Biochemist: How does a small protein grip a surface where acidic side chains mingle with arginines and nonpolar patches, when covering a charge means stripping away its water? That is the problem at this site on an AfsR/SARP family transcriptional regulator from Streptomyces.

The target sequence is: MPDTHATGRAPHDANAPDDAGTSDDAAVEVRCLGDFSVTLQGTPVLKWRAGKARHLFQYLVMNRGRLMLREHLYEALWPGSEWTPTSSSLKVAMHALRQVLRTEPGGQGQPAVTIEYRDHGYILHADRVWVDAEEMERNLEVGALAERRGDTAAATAHYWQTVTLYRGEFLPGETTDWVAEQREWTRSTVLRALHRLRELALRDAEYAEATQYCRQILDVDPYQEEAYQTLMYVHGKRGELGSVKSWHDVCARRLSQGLDAQPAPRTRRLLDDALHGRLAPLM

The starting minibinder, 93 residues long, is: SEKEKESAKIIKKIKKELEKKLKKIKKALKKVPEKDKDELLKEYKALLDRVAFLIQYLSGQLGEFSEKTQNKLKDKQMEKLDKLMEKVEKAAQ

Structural biologist: The structures and binding outcomes here are all computed predictions, not measurements. Each design is compared with the parent sequence, meaning the best one so far, and every edit is in the binder.

Biochemist: Take Glu64Asn. This loop glutamate rests against the target's Ala264 and Arg266. What happens?

Structural biologist: Predicted affinity falls sharply, and the binder has no reliable placement. Losing a negative charge near Arg266 may matter, though the starting model shows no salt bridge there.

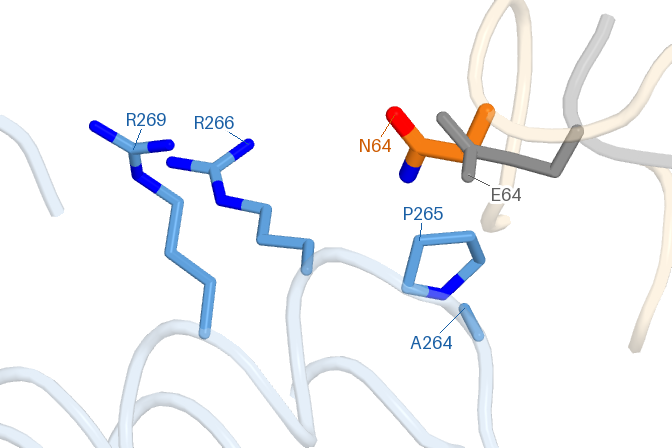
Glu64Asn near target Ala264 and Arg266, with the old side chain gray, the new one orange and target residues blue. The close-ups each come from a single predicted structure, whose polar contacts are dashed; only those that persist from model to model count as bonds in the text.

Biochemist: What about Arg50Pro, in helix 2? The arginine hydrogen-bonds to the backbone of target Gly258 and forms a salt bridge with target Asp260.

Structural biologist: That design ranks lower, and its bound arrangement is uncertain. Proline cannot donate a backbone hydrogen bond, so it probably disturbs the helix.

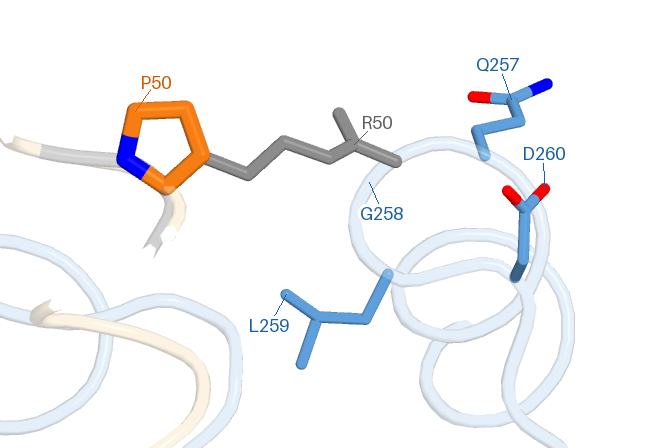
Arg50Pro beside target Gly258 and Asp260.

Biochemist: In the same helix, Lys45 touches target Thr175 and sits near the positive charge of target Arg183. How does Lys45Tyr fare?

Structural biologist: The modelled interface improves greatly, and this becomes the parent sequence. The tyrosine lies across the target's Thr175, Thr176, Asp177 and Ala180, hydrogen-bonding to both the backbone and side chain of Asp177. Its broad ring and hydroxyl seem to suit this partly polar patch, and the like-charge pairing disappears. Among other shifts, binder Asp49 gains a salt bridge with target Arg187, while binder Lys30 loses one with target Glu75.

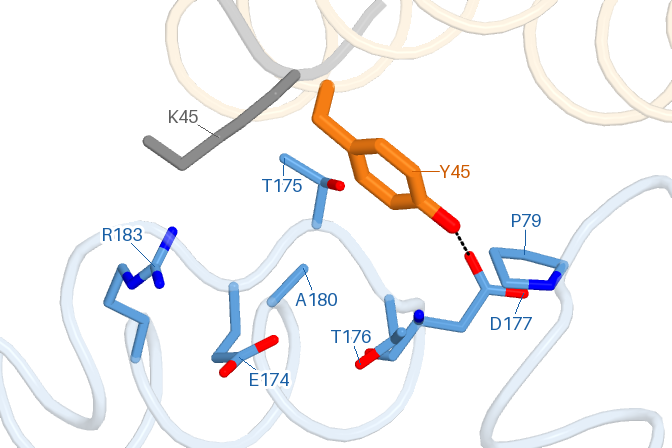
Lys45Tyr with target Thr175, Asp177, Ala180 and Arg183.

Biochemist: And Tyr57Glu? This helix 2 tyrosine nestles against the target's Leu255, Leu259 and Ala261, with hydrogen bonds to Glu225 and the Gln262 backbone.

Structural biologist: It is computed to be strongly unfavorable, leaving no dependable pose. The likely trouble is replacing a ring with a charge among nonpolar groups, close to an acidic target residue.

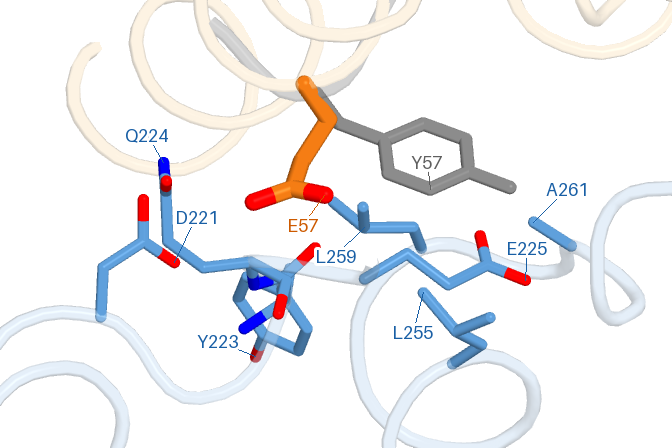
Tyr57Glu laid onto the parent's pose, near target Glu225, Leu255, Leu259 and Ala261.

Biochemist: Early in helix 2, Glu34 hydrogen-bonds to target Ser81. What does Glu34Ser do?

Structural biologist: Predicted affinity is essentially unchanged, so the parent stays. Serine makes no persistent target contact, which suggests the original bond contributes little.

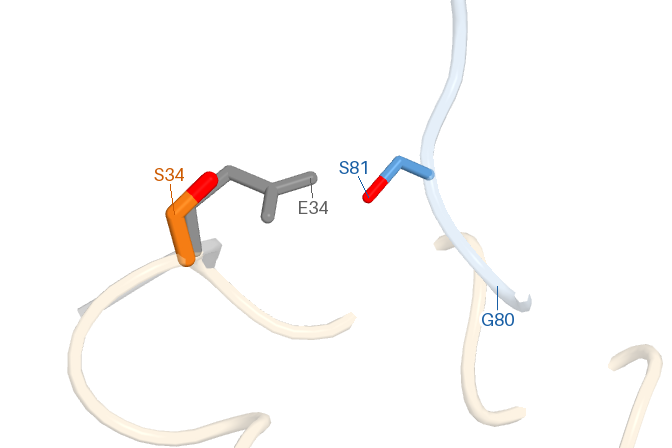
Glu34Ser beside target Gly80 and Ser81.

Biochemist: How about Arg50Tyr? In the current parent, the arginine just hydrogen-bonds to the backbone of target Gly258.

Structural biologist: It ranks about level and is not carried forward. The ring leans on target Tyr223 and Gly258, perhaps making up for the lost bond. Arginine therefore looks replaceable, consistent with proline's problem lying in the backbone.

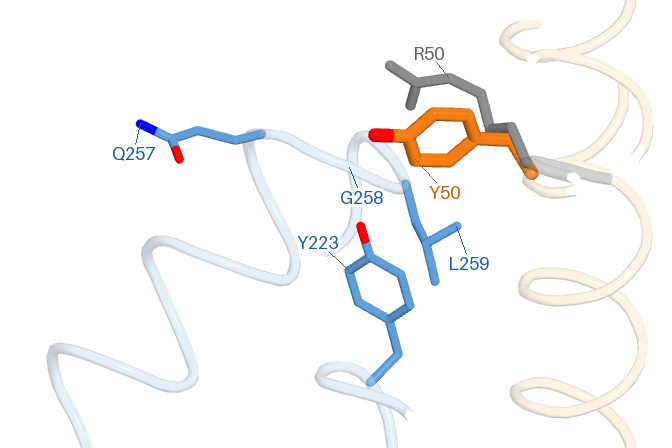
Arg50Tyr with target Tyr223 and Gly258.

Biochemist: Tyr45Arg replaces the ring that covers the target's Thr175 to Asp177 and Ala180. What follows?

Structural biologist: Predicted affinity falls steeply. Arginine keeps only the packing against Thr175 and brings positive charge near target Arg183, while binder Asp49 loses its salt bridge. A long side chain that can hydrogen-bond is apparently no substitute for the tyrosine's fit.

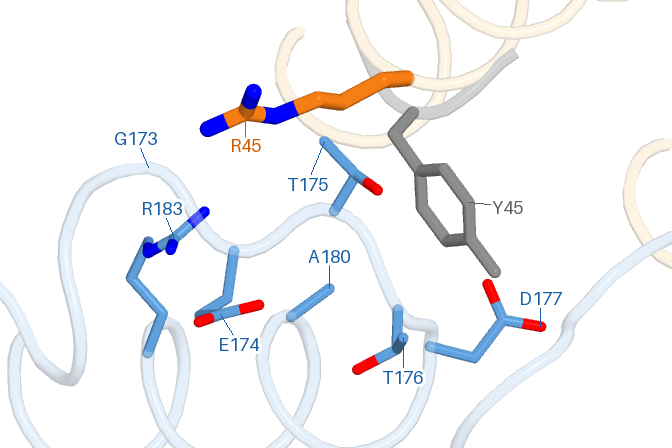
Tyr45Arg near target Thr175, Asp177 and Arg183.

Biochemist: Its neighbor, binder Tyr44, only grazes target Asp177. What comes of Tyr44Glu?

Structural biologist: The modelled interface deteriorates. The new carboxylate sits near Asp177, and binder Tyr45 loses its contacts with target Thr176 and the Asp177 backbone, though it gains a hydrogen bond to target Arg183. Repulsion plausibly unsettles the patch, so charge can matter even where contact is light.

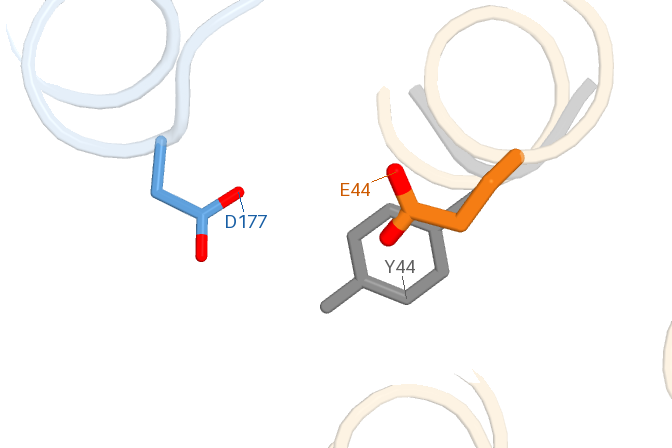
Tyr44Glu beside target Asp177.

Biochemist: In the binder's loop, Gln61 lies against target Glu225 and hydrogen-bonds to it. What about Gln61Ala?

Structural biologist: The ranking hardly moves, and the parent is retained. Alanine merely brushes target Ala264, and binder Tyr57 also loses its bond to Glu225. Those bonds may offer little over hydrogen bonds to water.

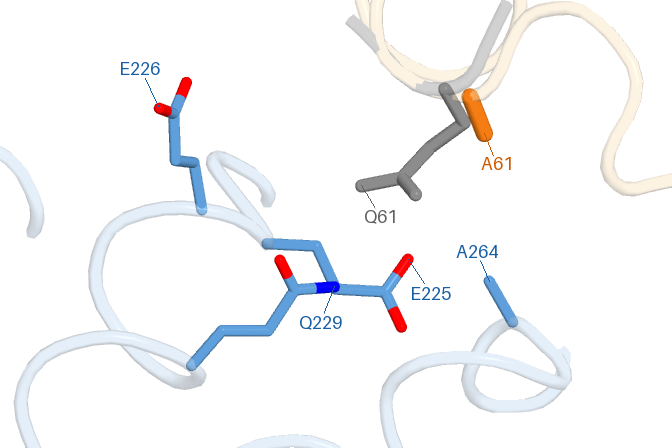
Gln61Ala with target Glu225 and Ala264.

Biochemist: Lys26, in helix 1, touches target Pro79 and forms a salt bridge with target Asp177. How does Lys26Phe compare?

Structural biologist: It ranks far lower, with no trustworthy picture of the complex. Phenylalanine cannot pair with the aspartate's charge, so the lost salt bridge is a likely cause, although the ring's bulk could contribute.

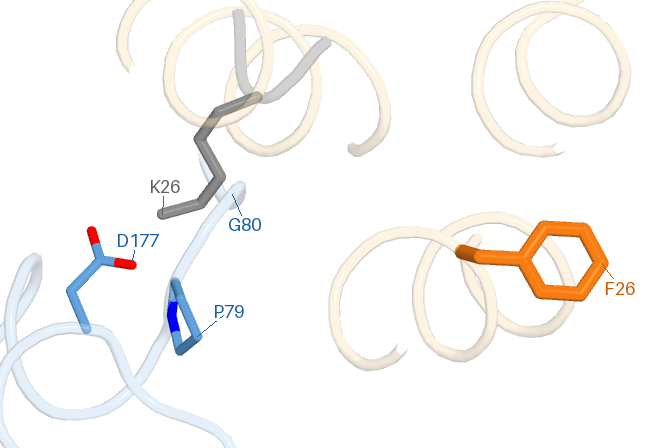
Lys26Phe laid onto the parent's pose, near target Pro79 and Asp177.

Biochemist: Back at the glutamine that touches and bonds to target Glu225, what does Gln61Asn give?

Structural biologist: Predicted affinity rises, and Asn61 joins Tyr45 in the parent sequence. The shorter amide keeps the hydrogen bond without the packing. It may have less flexibility to lose on binding, but the contacts alone don't explain the gain, especially as alanine is tolerated.

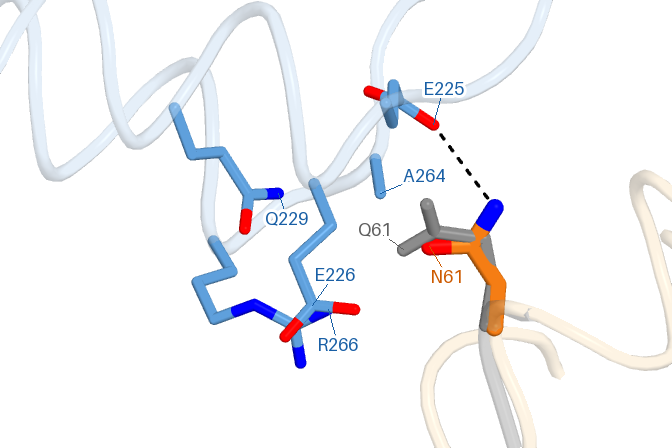
Gln61Asn near target Glu225, Ala264 and Arg266.

Biochemist: Phe53, in helix 2, sits against the target's Arg187, Asp221 and Tyr223. What is the effect of Phe53Arg?

Structural biologist: It is computed to be roughly neutral, so phenylalanine stays. Arginine still contacts Arg187 and Tyr223 and adds a salt bridge with Asp221. Repulsion from Arg187 may cancel that attraction.

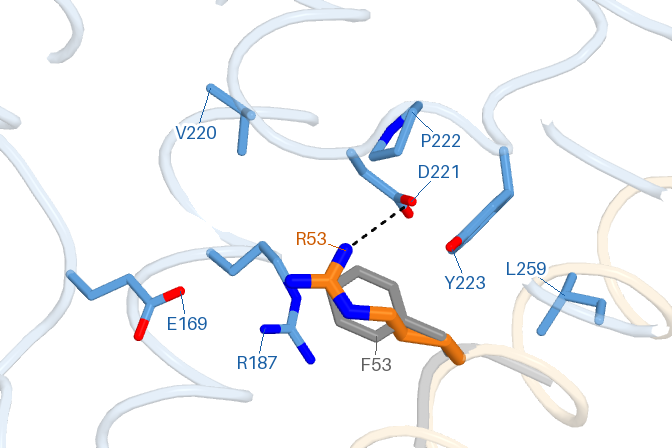
Phe53Arg among target Arg187, Asp221 and Tyr223.

Biochemist: What does Tyr45Lys do in this parent? Here the tyrosine reaches target Pro79, besides covering Thr175 to Asp177 and Ala180.

Structural biologist: The design ranks lower. Lysine touches only Thr175, and the bridge from binder Asp49 to target Arg187 goes. No close approach to target Arg183 appears this time, suggesting that lost packing and hydrogen bonds are costly in themselves.

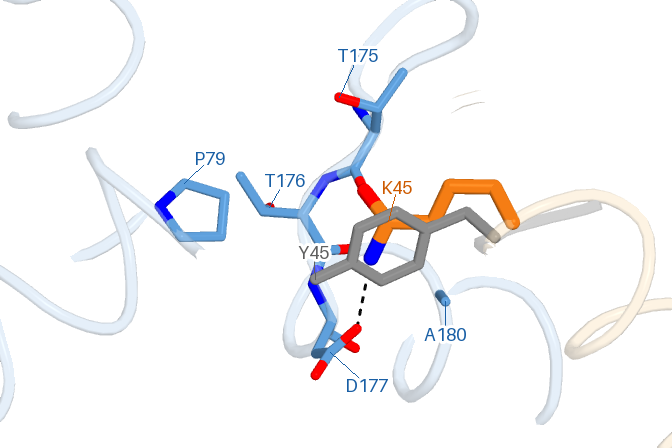
Tyr45Lys with target Pro79, Thr175 and Asp177.

Biochemist: And Lys37Gln? That helix 2 lysine rests on target Gly80 and hydrogen-bonds to its backbone.

Structural biologist: Predicted affinity holds steady, and the edit is not kept. Glutamine makes the same contacts, so a neutral hydrogen-bond donor seems to serve equally well.

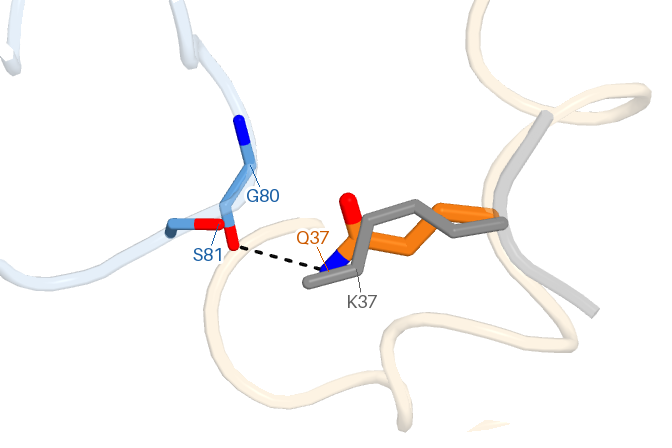
Lys37Gln beside target Gly80 and Ser81.

Biochemist: Asp49Glu lengthens the helix 2 side chain that forms a salt bridge with target Arg187. How does it do?

Structural biologist: The modelled interface improves, and Glu49 enters the parent sequence. It keeps the bridge, despite approaching the like charge of target Glu169. Binder Arg50 gains contact with target Leu259, while binder Lys80 loses its bridge to target Asp260. The extra methylene may allow a more relaxed pairing with Arg187, though the contacts don't settle that.

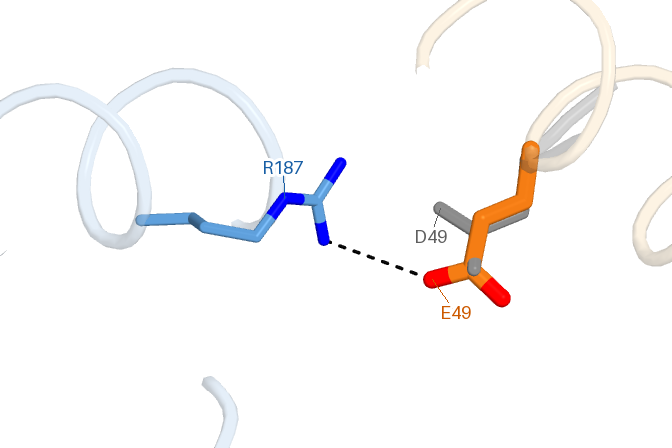
Asp49Glu with target Arg187.

Biochemist: With Glu49 present, what does Tyr45Lys do? The tyrosine still spans target Thr175 to Asp177 and Ala180, hydrogen-bonding to Asp177.

Structural biologist: Predicted affinity falls a long way. Lysine touches Thr175 and lies close to target Arg183. Some bonds return elsewhere, including binder Lys80's bridge to target Asp260, but they apparently cannot make up for the missing tyrosine.

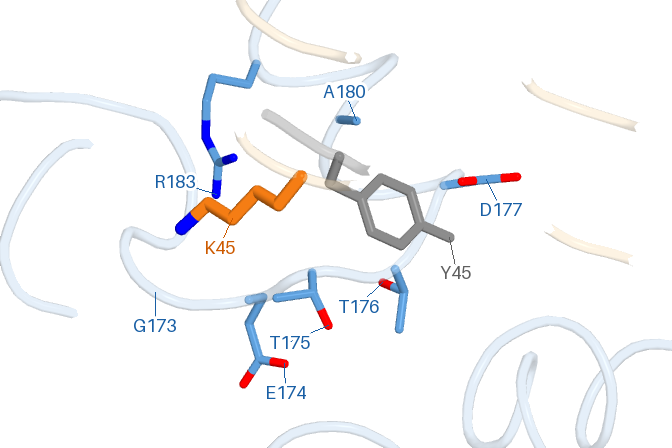
Tyr45Lys near target Thr175, Asp177 and Arg183.

Biochemist: Which design is best overall?

Structural biologist: The one carrying Lys45Tyr + Asp49Glu + Gln61Asn. It ranks far higher than the start, and its interface is predicted with confidence.

Its sequence is: SEKEKESAKIIKKIKKELEKKLKKIKKALKKVPEKDKDELLKEYYALLERVAFLIQYLSGNLGEFSEKTQNKLKDKQMEKLDKLMEKVEKAAQ

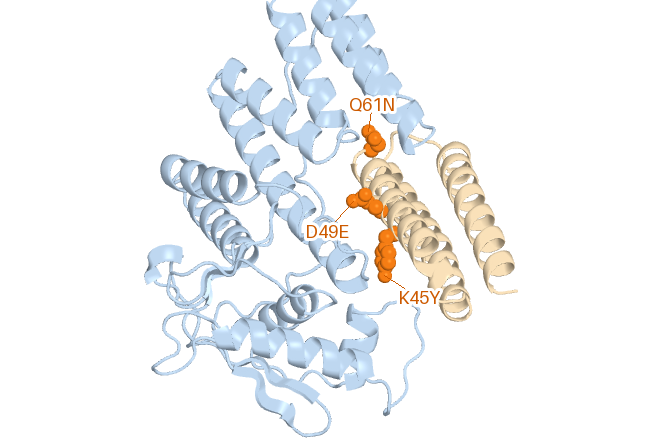
The whole final complex, with the target pale blue, the binder pale orange and the side chains of Lys45Tyr + Asp49Glu + Gln61Asn as orange spheres.

Biochemist: So what does this target want from a binder?

Structural biologist: The predictions favor tyrosines at binder positions 45 and 57, each combining packing with hydrogen bonds. The first covers the patch around target Asp177, and the second meets target Leu255, Leu259 and Ala261. They also favor complementary charges, with binder Lys26 facing target Asp177 and binder Glu49, in preference to aspartate, facing target Arg187. In the binder's loop, they prefer Asn61 toward target Glu225 and Glu64 against target Ala264 and Arg266.

Binder positions 34, 37, 50 and 53 look more permissive, each accepting an alternative with little change in predicted affinity. The predictions argue against lysine or arginine at 45, glutamate at 44 or 57, phenylalanine at 26, asparagine at 64 and proline at 50. Although the site is acidic overall, they favor matching each charge to its immediate neighbors.